The target is a calcium-binding protein.

Target sequence: MVEEAIVDCYNESEQVTGLYTMIEDNLAVPFETTVLGVPVTVVRVQLTLRDEIVAVCRRAGTRQTVPLLDLPLPSPPPAGSEWIAAYHHWRRGG
Starting binder, the first parent: MSELERNIAIIKIHLKILKKFMSTRRQRNIYIRAQRVYDYYMAKKNGNTEDVAIEDISEAELLEFAKEGLRELAEGLASVAEDIRTGRHHHHQ

Everything said below about structure or binding is computed by a model; no experiment has yet checked any of it.

### S23M/N29I

The binder's S23 lies in a loop and N29 on helix 2, its main contact helix. What happens when S23 becomes methionine and N29 becomes isoleucine?

The candidate is a better predicted binder than the parent, so both replacements are carried forward. S23 has no steady target contact before or after the change. N29 rests on the target's T17, while I29 reaches both T17 and D8. Isoleucine is greasier than asparagine, which may suit this contact, though the pair was tested together.

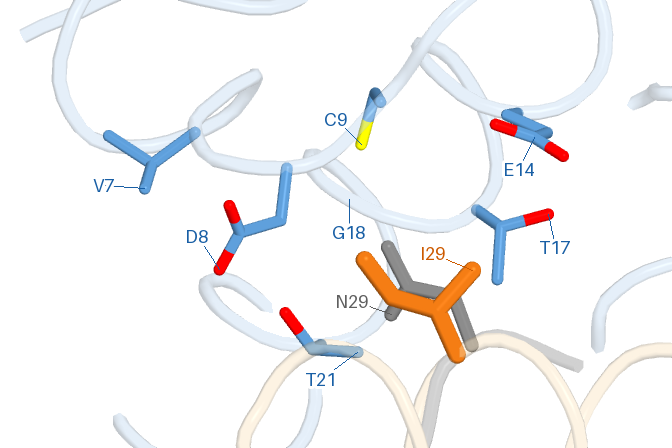
Close-up of N29I, with the old side chain gray, the new one orange and the target's V7, D8, C9, E14, T17, G18 and T21 blue. In every panel, a dashed line is a polar contact in that particular model; the text goes by what most predictions agree on, which may be fewer bonds.

### E55N/L62H

E55 sits in a binder loop beside the target's R50, and L62 on helix 3 near L49. Suppose they become asparagine and histidine. Is the result stronger or weaker?

Together the replacements are computed to be strongly unfavorable, and the parent stays. E55 packs against the target's R50 and hydrogen-bonds to its backbone; N55 loses both and only grazes D51. H62 does gain packing on L49. Asparagine lacks glutamate's negative charge, a plausible handicap beside an arginine, but the two effects can't be separated.

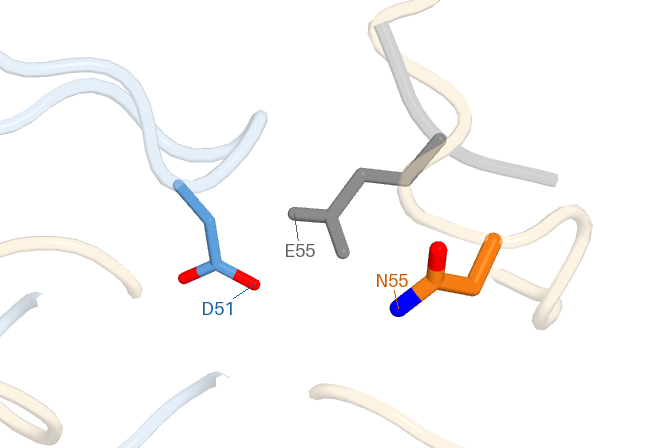
Close-up of E55N near the target's D51, with the old binder laid onto the new pose.

### R26Q/I29E/R36Q

Three helix 2 positions change at once: two arginines become glutamine, and I29 becomes glutamate. Can the interface absorb this?

The combination is predicted to be very harmful, and the parent is kept. In the parent, R26 forms a salt bridge with the target's E14, R36 forms one with D51, and I29 packs on D8 and T17. The model finds no reliable placement for the candidate, so its new contacts can't be read. Removing two positive charges and adding a negative one near acidic target residues probably hurts.

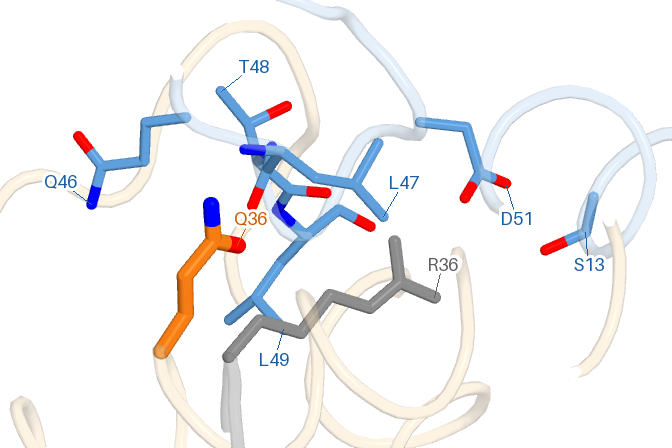
Close-up of R36Q, laid onto the earlier design's pose, with the target's S13, Q46, L47, T48, L49 and D51.

### R25A/I29V/E61R

Now R25 is cut back to alanine, I29 is trimmed to valine, and E61 on helix 3 is reversed in charge to arginine. Which way does the prediction move?

This candidate is a poorer predicted binder, and the parent remains. R25 hydrogen-bonds to the target's A5 and V7 backbone and to T21; A25 keeps only a faint touch on V7. V29 still packs on T17, with E14 in place of D8. E61 loses its salt bridge with the target's R50, and an arginine there would face like charge. Any of the three could contribute.

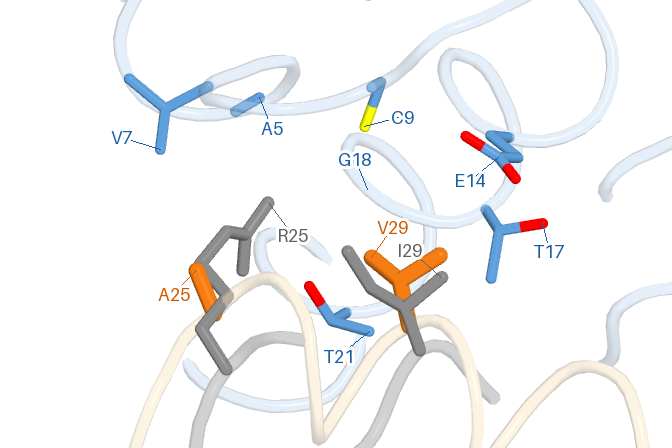
Close-up of R25A and I29V with the target's A5, V7, C9, E14, T17, G18 and T21.

### R25D/R33K/E55D

Here R25 becomes aspartate, while R33 and E55 keep their charge but change shape, to lysine and aspartate. Is keeping the charge enough?

It is not in this combination: the candidate is a far poorer predicted binder, and the parent stands. D25 has no steady target contact. K33 still hydrogen-bonds to the target's S13 and packs on T17, but loses the bonds to T17 and to the S13 backbone. D55 leaves R50 for T48. Lysine's smaller polar head may not replace all that arginine does, though R25D could matter as much.

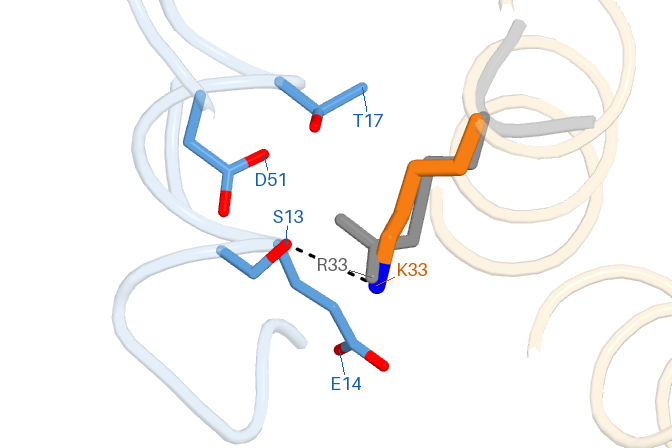
Close-up of R33K with the target's S13, E14, T17 and D51.

### I13T/D51G

I13 on helix 1 makes no steady target contact, whereas the binder's D51, in a loop, forms a salt bridge with the target's R63. What do threonine and glycine do in their places?

The pair is predicted to be harmless, with no real change either way, and the parent is retained. G51 cannot form the salt bridge and only brushes nearby residues, while the binder's E50 gains a backbone hydrogen bond to the target's R44. That gain may offset the lost charge pair.

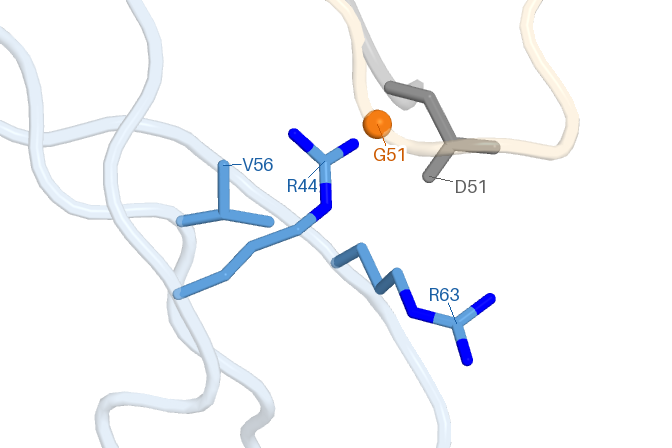
Close-up of D51G with the target's R44, V56 and R63.

### R28Y/E55R/E61D

R28 on helix 2 becomes tyrosine, E55 becomes arginine, and E61 is shortened to aspartate. How does the interface respond?

The set is computed to be highly unfavorable, so the parent is unchanged. R28 had salt bridges with the target's E24 and D25, and E55 and E61 both engaged R50. The candidate gets no dependable docked arrangement, leaving its contacts unknown. Placing R55 near the target's R50 brings like charges together, one likely problem among three changes.

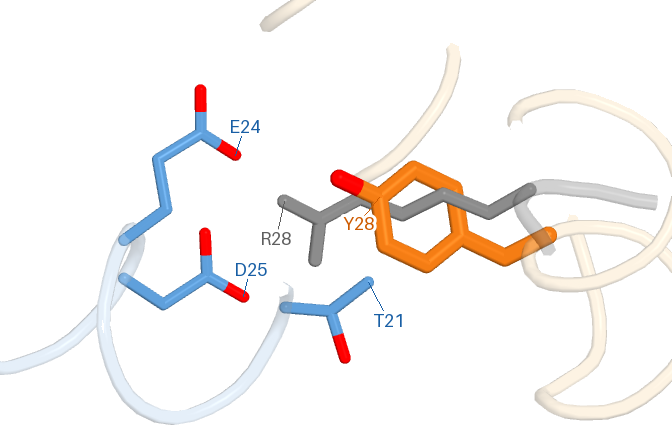
Close-up of R28Y with the target's T21, E24 and D25.

### R36G/E55Y/D56E

R36 loses its whole side chain to glycine, while the neighboring loop residues E55 and D56 become tyrosine and glutamate. Does the trade pay?

The candidate is a poorer predicted binder, and the parent holds its place. R36 packs on the target's L47 and L49, hydrogen-bonds to the T48 backbone and pairs with D51; G36 merely skims L49. Y55 still packs on R50 but drops its hydrogen bond, and E56 loses a backbone hydrogen bond to R50. Glycine has no side chain with which to replace R36's contacts, a probable part of the cost.

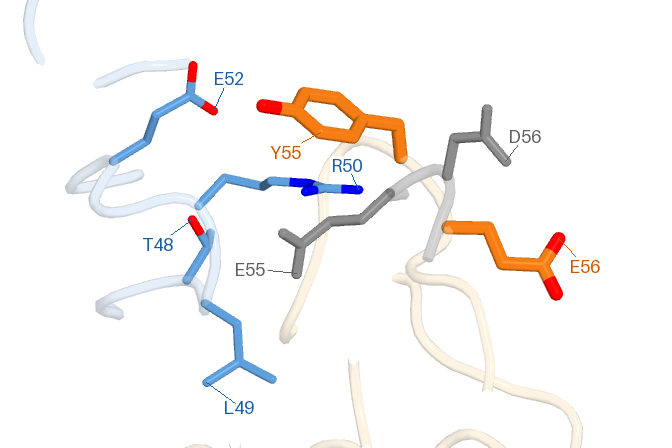
Close-up of E55Y and D56E with the target's T48, L49, R50 and E52.

### R25N/R36N/A53N

Two helix 2 arginines become asparagine, and the loop residue A53 does too. Can a short polar side chain stand in for a long charged one?

Not here, it seems: the candidate is a poorer predicted binder, and the parent continues. N25 keeps its contacts with the target's V7 but loses those with A5 and T21. N36 bonds to the L47 backbone and packs on L49, without the salt bridge to D51. N53 adds a backbone hydrogen bond to Q46. Asparagine is shorter and uncharged, which may explain the losses at the arginine sites.

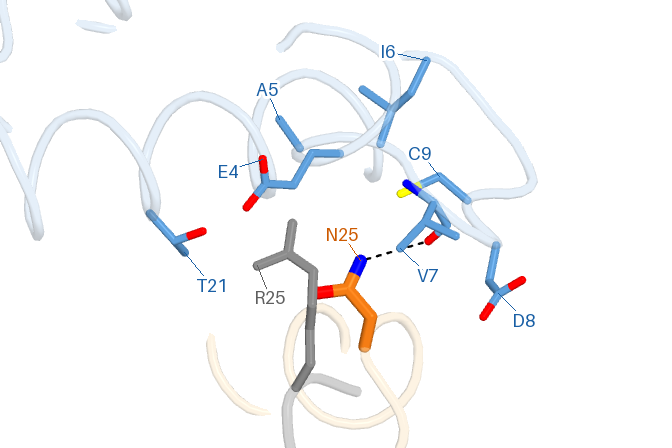
Close-up of R25N with the target's E4, A5, I6, V7, D8, C9 and T21.

### R26I/R33V

This candidate replaces two central arginines on helix 2, R26 and R33, with the greasy residues isoleucine and valine. Is that a gain or a loss?

Both replacements together are predicted to be severely harmful, and the parent stays. R26 pairs with the target's E14 and bonds to the D8 backbone; R33 hydrogen-bonds to S13 and T17. With the replacements, the model offers no trustworthy pose to compare. Neither new side chain can form a salt bridge or hydrogen bond, a likely reason for the drop.

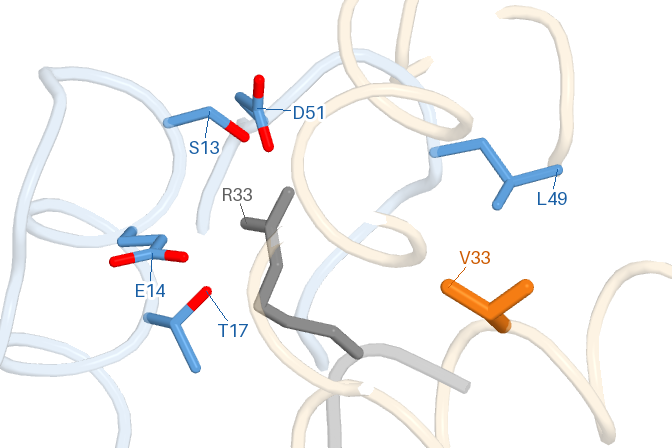
Close-up of R33V, laid onto the earlier design's pose, with the target's S13, E14, T17, L49 and D51.

### H14E/I32V/G69A

H14 on helix 1 and G69 on helix 3 lie away from the target, while I32 on helix 2 packs on the target's T17 and Y20. They become glutamate, alanine and valine. What follows?

The trio is predicted to be helpful, and the candidate becomes the new parent. V32 keeps the same two contacts despite its smaller size, and neither E14 nor A69 of the binder touches the target steadily. The contacts do not explain the gain; alanine does favor helices more than glycine, so a steadier binder is one possibility.

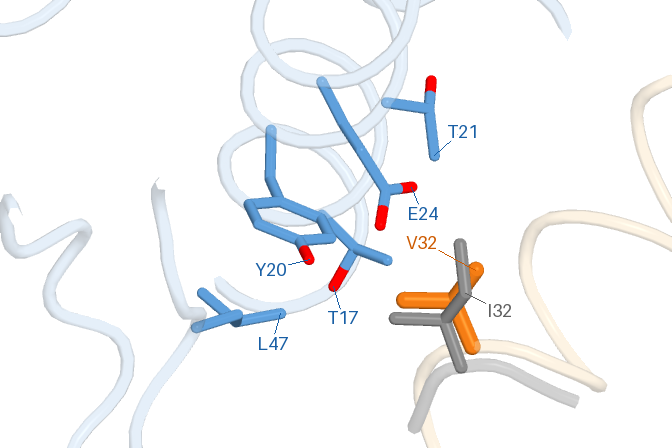
Close-up of I32V with the target's T17, Y20, T21, E24 and L47.

### R25Q/R33Y/F65W

R25 becomes glutamine, R33 tyrosine, and F65, on helix 3, the larger tryptophan. Do these side chains serve as well?

The candidate is a far poorer predicted binder, and the parent is kept. Q25 retains its hydrogen bond to the target's T21 but not those to the A5 and G18 backbone. Y33 has no steady contact, where R33 had engaged S13, E14 and T17. W65 still packs on L49. Tyrosine lacks arginine's charge, and losing R33's whole network is a plausible main cost, though not an isolated one.

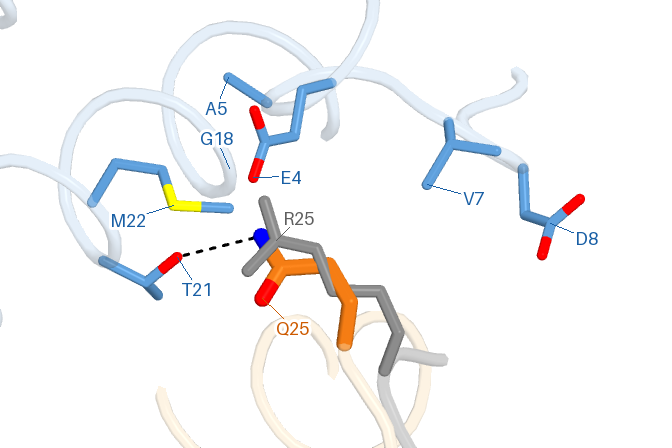
Close-up of R25Q with the target's E4, A5, V7, D8, G18, T21 and M22.

### R28N/E50Y/D56Q

R28 becomes asparagine, and the loop residues E50 and D56 become tyrosine and glutamine. How much does this disturb?

Very little: the candidate is computed to be neither favorable nor unfavorable, and the parent remains. N28 gives up both salt bridges, to the target's E24 and D25, and barely meets T21. Y50 still packs on R63, and Q56 keeps its backbone hydrogen bond to R50. R28's charge pairs may add little here, unless another replacement compensates.

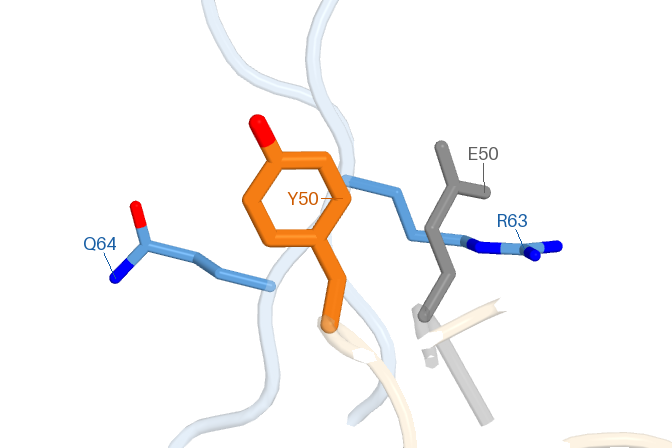
Close-up of E50Y with the target's R63 and Q64.

### R28M/L62I

The same arginine now becomes methionine, and L62 on helix 3 becomes isoleucine. Does a greasy side chain at position 28 change the verdict?

The pair is predicted to be harmless, scarcely different from the parent, which stays. M28 has no steady target contact, so the salt bridges and the packing on T21 are all gone. I62 loses only a marginal touch on L49. As with R28N, the lost charge pairs carry no visible penalty.

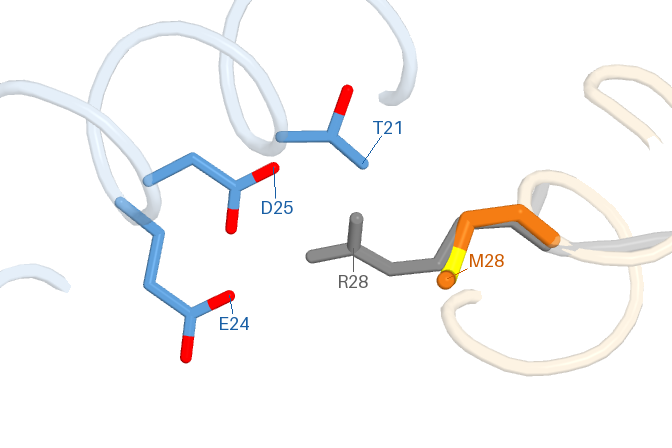
Close-up of R28M with the target's T21, E24 and D25.

### I29Y/E55Q

I29 grows into tyrosine, and E55 becomes its uncharged counterpart, glutamine. Does the larger surface help?

The candidate is a poorer predicted binder, and the parent is unchanged. Y29 actually reaches more of the target, packing on C9, T17, G18 and T21 and bonding to the A5 backbone. Yet R25 loses its hydrogen bonds to T21 and the G18 backbone. Q55 keeps much of its packing but drops a bond to T48. The bulkier ring may crowd R25, though E55Q may share the blame.

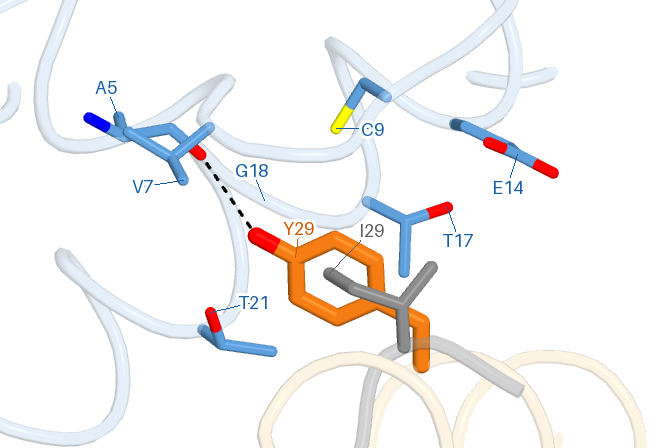
Close-up of I29Y with the target's A5, V7, C9, E14, T17, G18 and T21.

### Q27R/Y40Q/N48D

Q27 on helix 2 faces away from the target, Y40 near the end of that helix packs on L49, and N48 sits in a loop near R63. They become arginine, glutamine and aspartate. Better or worse?

The candidate is a better predicted binder, and all three replacements are carried forward. D48 forms a salt bridge with the target's R63, taking over from the binder's D51, and A53 gains a backbone hydrogen bond to Q46. Q40 still packs on L49; R27 makes no steady contact. The new negative charge facing R63 may help, but no single replacement is isolated.

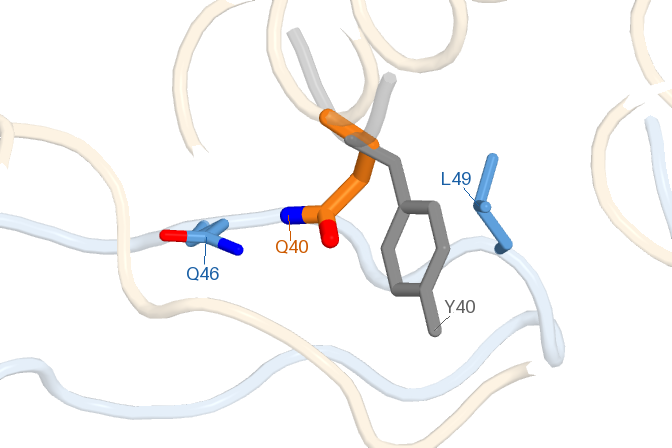
Close-up of Y40Q with the target's Q46 and L49.

### I29F/Q40Y/A53P

I29 becomes phenylalanine, Q40 returns to tyrosine, and A53 becomes proline. Where does this lead?

The set is computed to be unfavorable, and the parent stays. F29 packs on the target's C9, T17, G18 and T21, but R25 again loses its bonds to T21 and the G18 backbone, as it did beside Y29. Y40 packs on L49 just as Q40 did. P53 lacks the backbone hydrogen bond to Q46, as expected, since proline has no backbone N–H to offer.

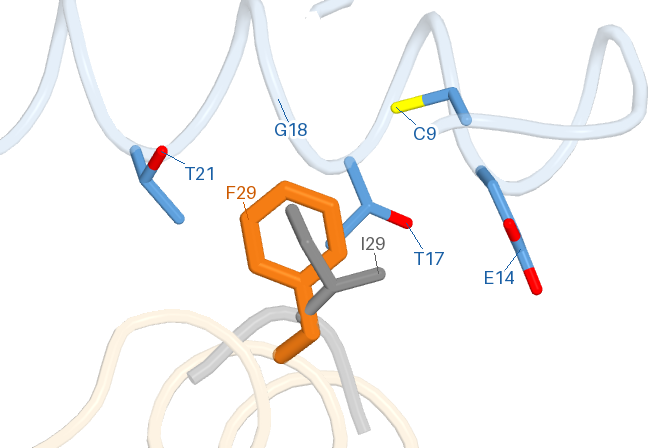
Close-up of I29F with the target's C9, E14, T17, G18 and T21.

### What this target wants

The best design is the parent left standing, the one that took up Q27R/Y40Q/N48D. It is a far better predicted binder than the starting design.

Best design: MSELERNIAIIKIELKILKKFMMTRRRRIIYVRAQRVYDQYMAKKNGDTEDVAIEDISEAELLEFAKEALRELAEGLASVAEDIRTGRHHHHQ

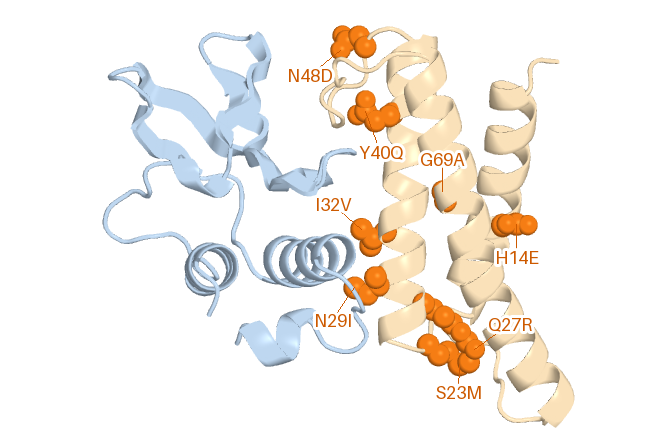
The whole complex, target pale blue and binder pale orange, with the side chains that differ from the start shown as orange spheres.

The predictions favor a helix 2 rich in arginine, set against the target's acidic and polar surface. R25, R26, R33 and R36 carry most of it, and every candidate that replaced any of them fared worse, even with lysine at 33 or asparagine at 25 and 36. Those changes always came in company, so each arginine's own share is uncertain. R28 looks more tolerant: asparagine and methionine there cost nothing visible, while tyrosine appeared only in a failed combination.

Between the arginines, position 29 favors a mid-sized greasy side chain. Isoleucine arrived with a gain, while valine, glutamate, tyrosine and phenylalanine all came in poorer candidates. Position 32 accepts valine, and position 40 accepts glutamine.

Near the target's R50 and R63, negative charge is the safer choice. Keep E55 and E61, whose replacements all accompanied losses, and keep D48 facing R63; D51 seems dispensable. Above all, avoid trading the central arginines for short, greasy or acidic side chains, and avoid placing positive charge beside R50.